# Binding along a strand of L-arabinolactonase

A binder at this site on Halomonas L-arabinolactonase faces a mixed chemical problem. It must pair with the backbone of a β-strand, cover aromatic and aliphatic side chains, and accommodate acidic groups that are costly to bury without a partner. Structures and outcomes here are all computed, so every statement about binding is a prediction from a modeled interface, never a measurement.

The target sequence, possibly one domain of the enzyme: MTRRILRYPFDVETGRTGEPRVWADLDALGLPGVPDGAAVDSEGCYWSALYGGGRIVRFSPEGSLEASFELPCPHPTMVAFGGPELRTLYITTATQHLNDEERKRWPAAGSLLRMPAPVAGLAEPVATS

The starting 65-residue minibinder: MSEKVEALLRRLRRQKPTRGASIFIVETGNVLVLLPNGIQFPLNADRLSDEEIDREVERIVEAAR

Predicted starting complex, target first:
């Protein structure tokens, strides 16, 4: 399993995609876990769950590390912006565990966490599952 | 890259309204499509049926218009 986030530039004028590029490499950045679900905020920063790394991270639009937020669980899977003005960050986690001594200020420990977002997210249309 | 991610990308490549989109991919099968208008579509292509992939592509194309 690679520890990289790839980016595909789209050039639809020729009907070709550009070559995929490594946009962020967790090994080069010294970050734990593997990149999983993500969402982008209104400043263009990419928020990534680091599965097995127990945190979410905020990347600059160019793929450099802006911020890191440790979580009270090891397996975040996805992040999404929601709530009023898209200023709440929701974090889903795998149900592997939070023990009773690890109960935290974060509500919904073990499956869904949330925190205030430092900037508003970008819109996501309502999807049907 | 998984077959589902490749199927998603193949379908998106055929759609002119996605011009200028950014597509980010990780090996877990999560794909983020970010349109130039600021609308984003986080998808786990490995957890979607082919029919669900088709529907997501339609939503992305409609949002890009």

The binder's first strand pairs with target Leu6 and Tyr8, while its first helix lies over target Tyr8 and Phe10. Its second strand crosses target Asp36 to Val40, and its third reaches target Leu122 to Pro125. Each candidate carries one or two substitutions in the binder and is compared with the incumbent, the best design so far.

## The first and second strands

N30T, in the second strand, is predicted to weaken binding. Binder Asn30 hydrogen-bonds to target Asp36 and rests against Gly37, whereas threonine only grazes Asp36. Binder Thr28 loses its bond to that aspartate too. The shorter, branched side chain probably leaves the carboxylate poorly satisfied, despite a new salt bridge from binder Glu27 to target Arg4.

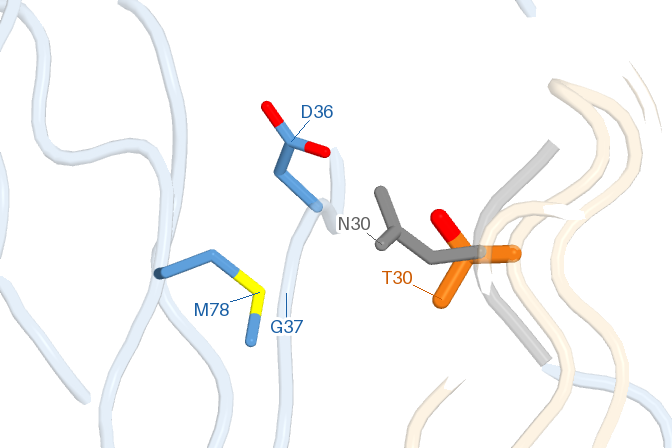
N30T beside target Asp36, Gly37 and Met78, with the old side chain gray, the new one orange and target residues blue. Each close-up shows one of several predicted models, with close polar atoms joined by dashes; the text counts only contacts that most of the models share.

I23S, in the first strand, leaves the score essentially level, and the starting design stays. Serine keeps the backbone bond to target Tyr8 but gives up isoleucine's contact with Phe10. Binder Leu9 and Ala21 now touch that ring, which may compensate.

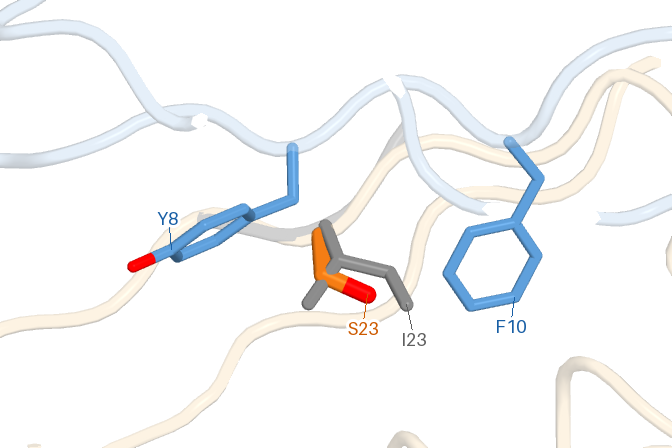
I23S with target Tyr8 and Phe10.

## The third strand and the first helix

L12W with P42H makes the design much less likely to bind, by the model. In the helix, tryptophan meets target Phe10 as leucine does. In the third strand, histidine trades proline's contact with target Glu124 for Met78, and binder Gln40 loses its bonds to target Leu122 and Ala123. That strand may be displaced, though the pairing prevents assigning blame.

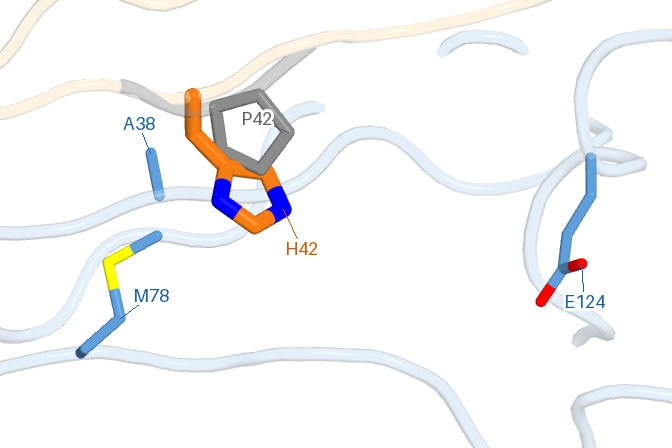
P42H near target Ala38, Met78 and Glu124.

Q40T alone is far inferior by the score. Binder Gln40 lies against target Ala39, Val40 and Glu124 and hydrogen-bonds to the backbone at Val40, Leu122 and Ala123. Threonine retains only a faint touch on Val40, apparently too short to bridge these two target segments.

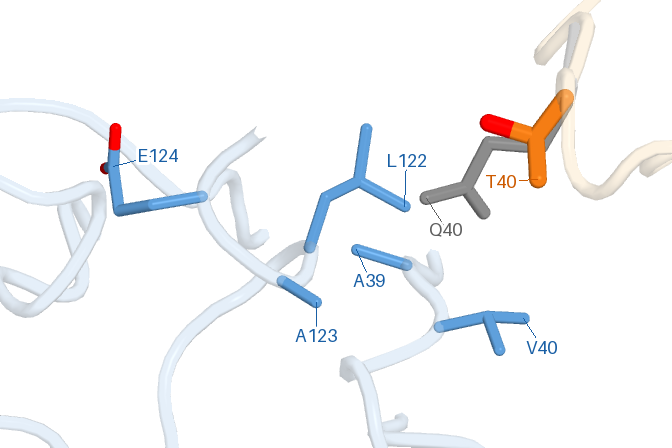
Q40T among target Ala39, Val40, Leu122, Ala123 and Glu124.

Together, L12A and L34Y are expected to hurt badly. The incumbent's Leu12 covers target Phe10, and its second-strand Leu34 covers target Val40. The candidate cannot be placed reliably on the target, so its contacts are unknown. Lost helix surface and crowding by tyrosine are both plausible causes.

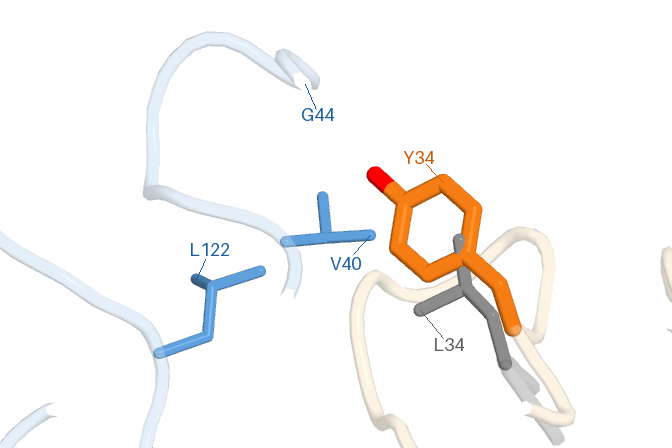
L34Y near target Val40, Gly44 and Leu122.

Q40E is predicted to weaken binding sharply. Glutamate has glutamine's reach and keeps the bonds to target Val40 and Ala123, but loses the one to Leu122 and brings negative charge close to Glu124. Length alone seems insufficient: the position probably needs a neutral amide that can donate hydrogen bonds.

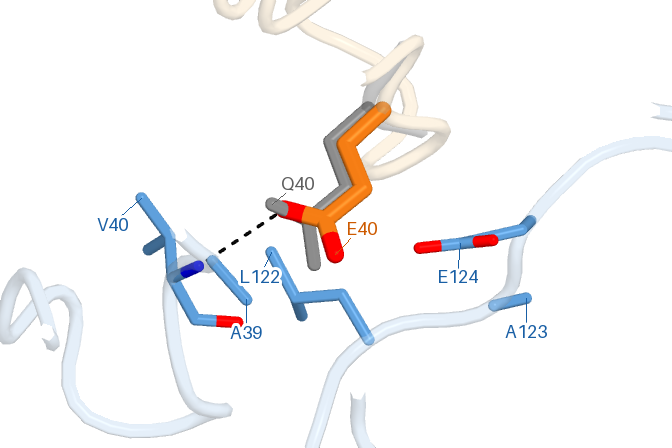
Q40E with target Ala39, Val40, Leu122, Ala123 and Glu124.

The candidate carrying L12W and R55Q is inferior by the score. Tryptophan again touches target Phe10, while position 55, in the second helix, has no consistent target contact with either residue. Binder Thr28 loses its bond to target Asp36, and binder Leu32 leaves Tyr46. The drop is smaller than with L12W and P42H, which casts some suspicion on that histidine.

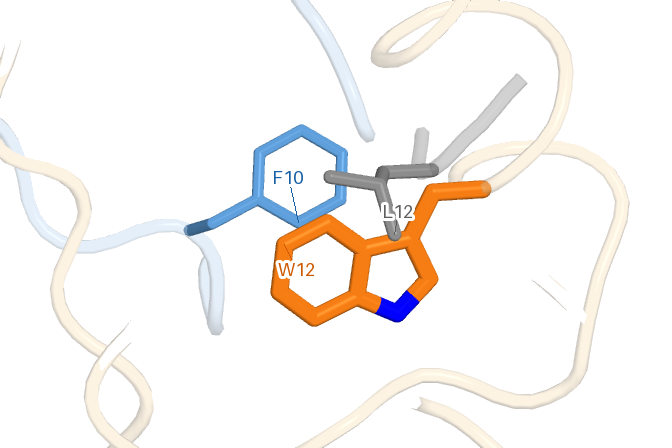
L12W against target Phe10.

## Around target Tyr8 and Phe10

I23M is predicted to strengthen binding and becomes the incumbent. Methionine preserves both the backbone bond to target Tyr8 and the contact with Phe10. Binder Leu9 now reaches Phe10, and binder Gly20 gains a backbone bond to it. A flexible, unbranched hydrophobic side chain may let the strand settle and extend its pairing.

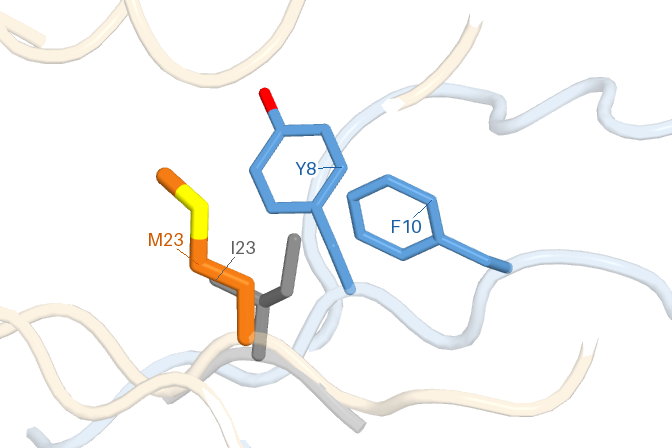
I23M with target Tyr8 and Phe10.

L12M makes no clear difference to predicted binding and is not kept. Methionine takes over leucine's contact with target Phe10, suggesting that a flexible nonpolar side chain of similar size serves equally well.

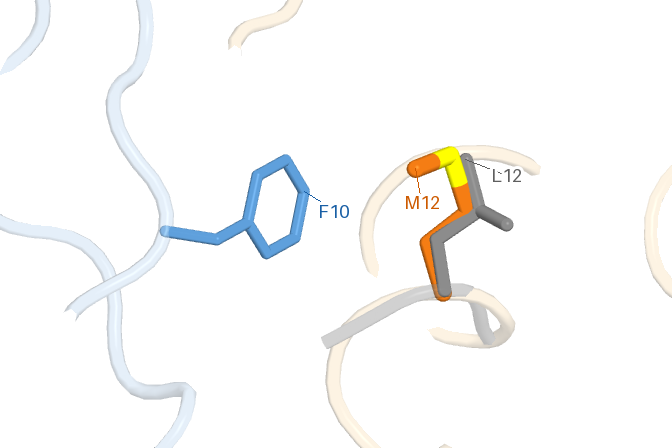
L12M against target Phe10.

With L12F, the binder is less likely to bind, by the model. Phenylalanine still touches target Phe10, but binder Leu9 no longer does. The rigid ring may crowd its helix neighbor away, consistent with the poorer scores of both tryptophan candidates.

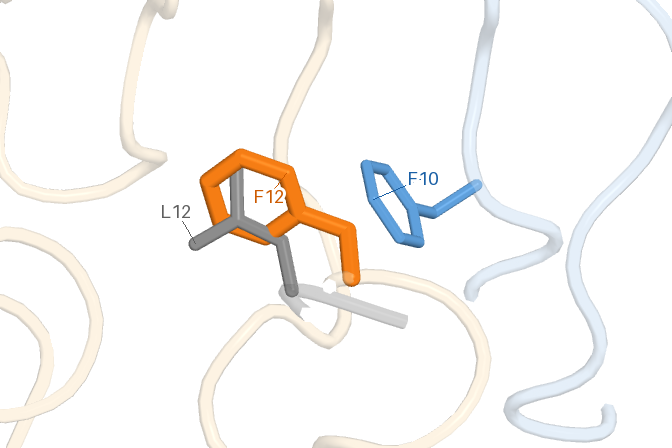
L12F against target Phe10.

L9K scores about even with the incumbent, which stays. Leucine at this helix position touches target Tyr8 and Phe10, while lysine retains only Tyr8, presumably through its hydrocarbon stem. Losing this one Phe10 contact therefore appears tolerable.

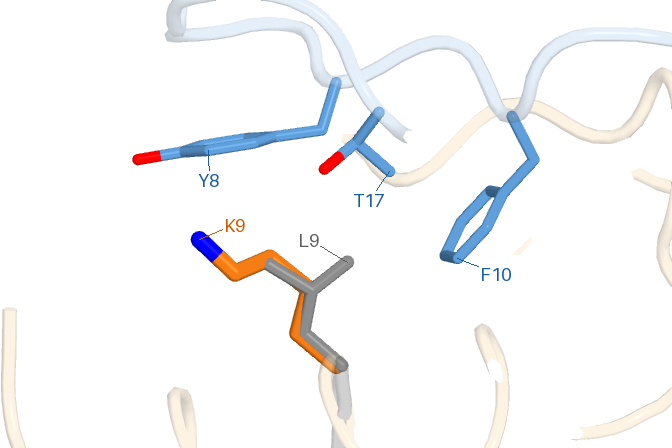
L9K near target Tyr8, Phe10 and Thr17.

## The first strand and its flanking loops

F24I combined with N30H is far inferior by the score. In the incumbent, first-strand Phe24 nestles among target Ile5, Arg7, Trp23 and Tyr46, and Asn30 bonds to target Asp36. No dependable bound arrangement emerges for the candidate. Removing the ring or enlarging the aspartate's partner could each be responsible.

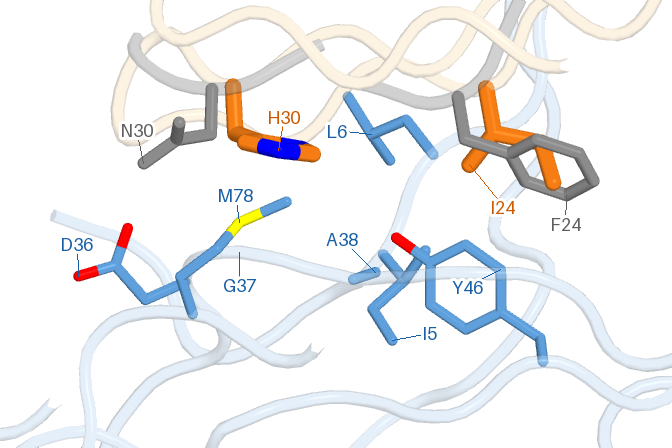
F24I and N30H amid target Ile5, Leu6, Asp36, Gly37, Ala38, Tyr46 and Met78.

E27Q is expected neither to help nor to hurt, and is set aside. In the loop after the first strand, both residues touch target Met1 and Thr2 and hydrogen-bond to Thr2. Glutamine adds a bond to the Thr2 backbone without evident benefit, and the negative charge seems dispensable.

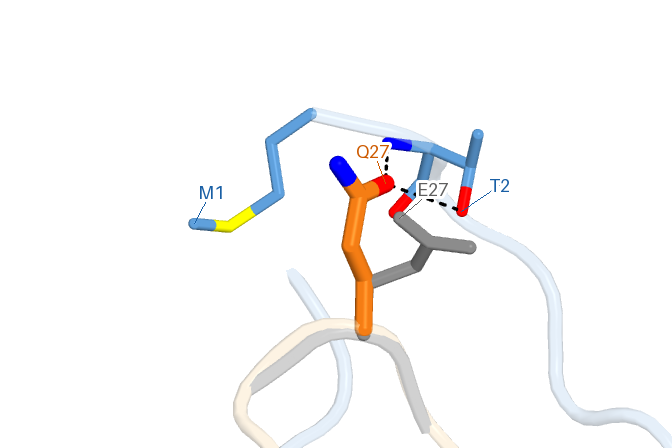
E27Q beside target Met1 and Thr2.

The pair T18I and V26H is predicted to weaken binding greatly. Loop position 18 only brushes target Phe10, and as isoleucine also Asp11. First-strand Val26 fits against target Ile5, Pro35 and Asp36, but histidine keeps only Pro35, and binder Thr28 lets go of Asp36. A bulky polar ring in valine's space is the likelier cause, though it is not tested alone.

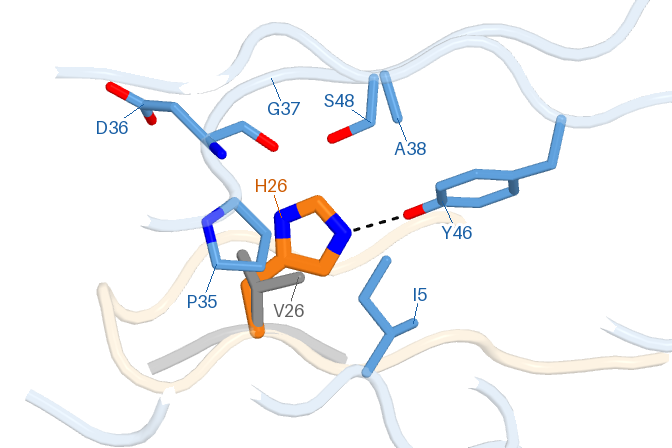
V26H near target Ile5, Pro35, Asp36 and Tyr46.

F24L leaves the design much less likely to bind, by the model. Leucine touches the same target residues as phenylalanine: Ile5, Arg7, Trp23 and Tyr46. However, binder Gly20 loses its backbone bond to target Phe10, binder Val26 leaves Asp36, and binder Glu27 loses a bond to Thr2. The broad aromatic face probably fills this pocket better and seats the whole strand.

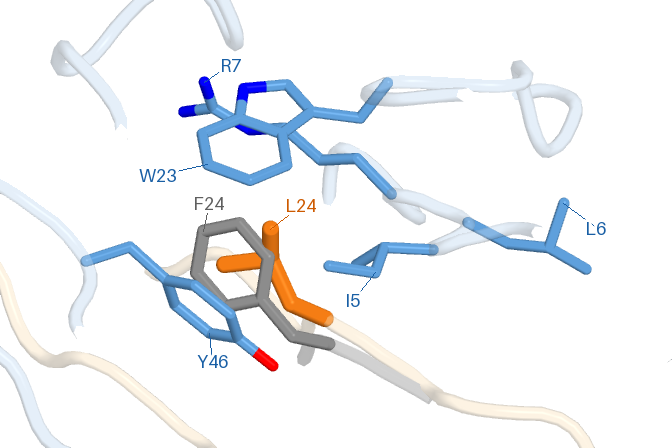
F24L among target Ile5, Leu6, Arg7, Trp23 and Tyr46.

R19Q with R47E is superior by the score, and both pass into the incumbent. In the loop before the first strand, Arg19 rests on target Val12 and Gly15, whereas glutamine touches Asp11 and hydrogen-bonds to the Val12 backbone. Binder Arg13 also gains a bond to the backbone of target Gly18. Loop position 47 has no lasting target contact either way. Glutamine's bond is a plausible explanation, but the shift in net charge may contribute.

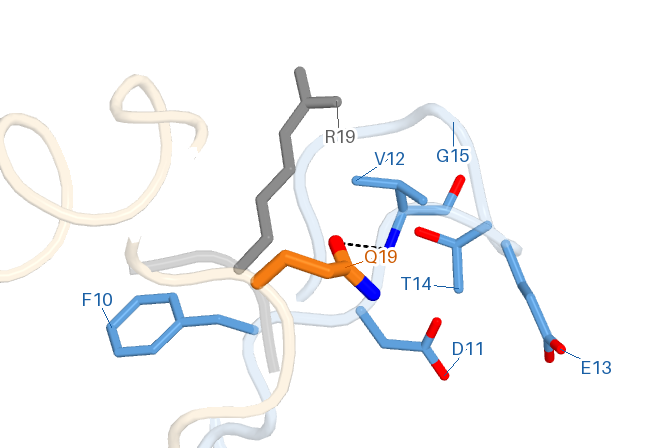
R19Q beside target Phe10, Asp11, Val12 and Gly15.

## The helix face and the binder's sheet

L12Q alongside P42T is expected to hurt severely. Polar Gln12 loses leucine's hold on target Phe10, and binder Leu9 slips from Phe10 and Pro20. Thr42, like histidine earlier, exchanges target Glu124 for Met78. Two separate regions change, so either substitution could account for the drop.

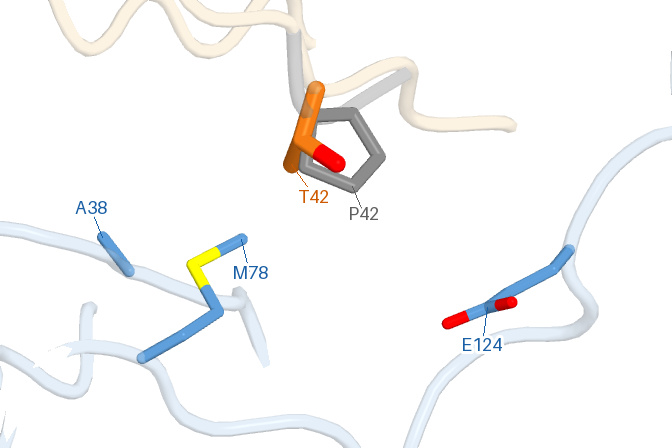
P42T near target Ala38, Met78 and Glu124.

For M1D with M23F, the model makes binding far less likely. At the binder's N-terminus, aspartate swaps methionine's contact with target Pro20 for a hydrogen bond to Tyr8. Phe23 keeps its backbone bond to Tyr8, but it and binder Leu9 and Leu12 all lose target Phe10. The added ring may pry this cluster apart, although the aspartate's share is unknown.

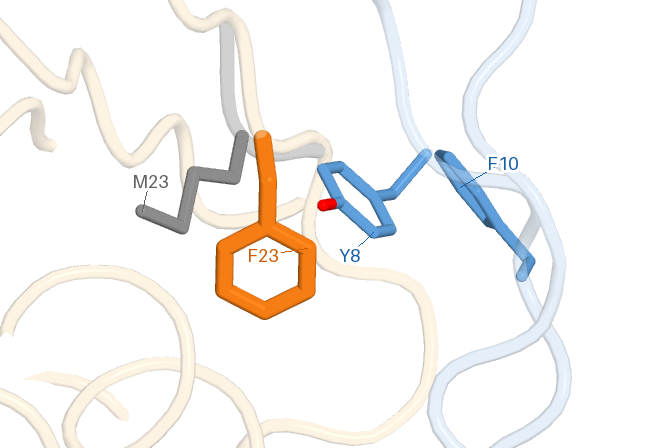
M23F with target Tyr8 and Phe10.

L32H, in the second strand, is predicted to weaken binding substantially. Histidine touches target Ala39, Val40 and Tyr46 just as leucine does, so the local contacts do not explain the loss, though binder Met1 and Leu9 lose contacts farther away. Burying polar ring nitrogens against this largely nonpolar patch is a likely cost.

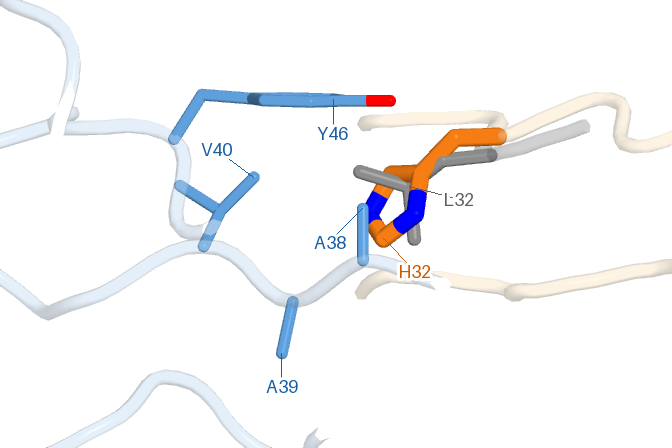
L32H against target Ala38, Ala39, Val40 and Tyr46.

## What the target asks of a binder

The best design carries I23M, R19Q and R47E. It is superior to the start by the score, and its interface is modeled with confidence.

Its sequence: MSEKVEALLRRLRRQKPTQGASMFIVETGNVLVLLPNGIQFPLNADELSDEEIDREVERIVEAAR

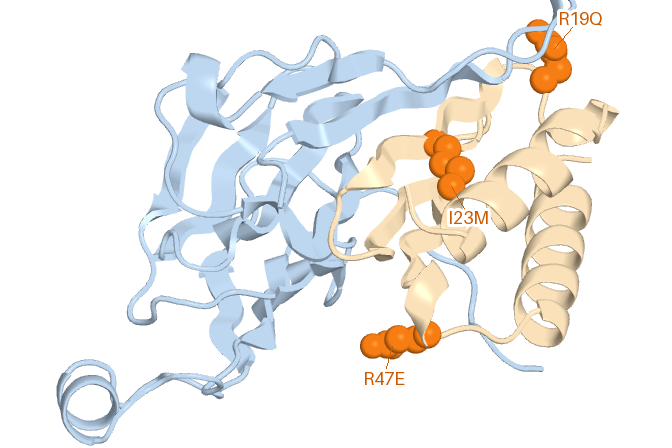
The whole final complex, with the target pale blue, the binder pale orange and side chains that differ from the start as orange spheres.

The predictions favor a binder strand whose backbone pairs with target Leu6, Tyr8 and Phe10, anchored by an aromatic ring at binder position 24. Around target Phe10 they favor flexible, moderately sized hydrophobic residues: methionine at binder position 23 and leucine or methionine at 12.

In the binder's second strand, the model prefers Leu32 on the nonpolar patch and Asn30 as a hydrogen-bond partner for target Asp36. In the third, it strongly prefers the long, neutral amide of Gln40. Paired substitutions give less certain support for keeping binder Val26, Leu34 and Pro42, and for adopting Gln19 with Glu47. Binder positions 9 and 27 each tolerate the one alternative tried.

The predictions argue against added aromatic bulk beside target Phe10, an aliphatic replacement for binder Phe24, histidine in place of binder Leu32, threonine at binder position 30 or 40, and negative charge next to target Glu124.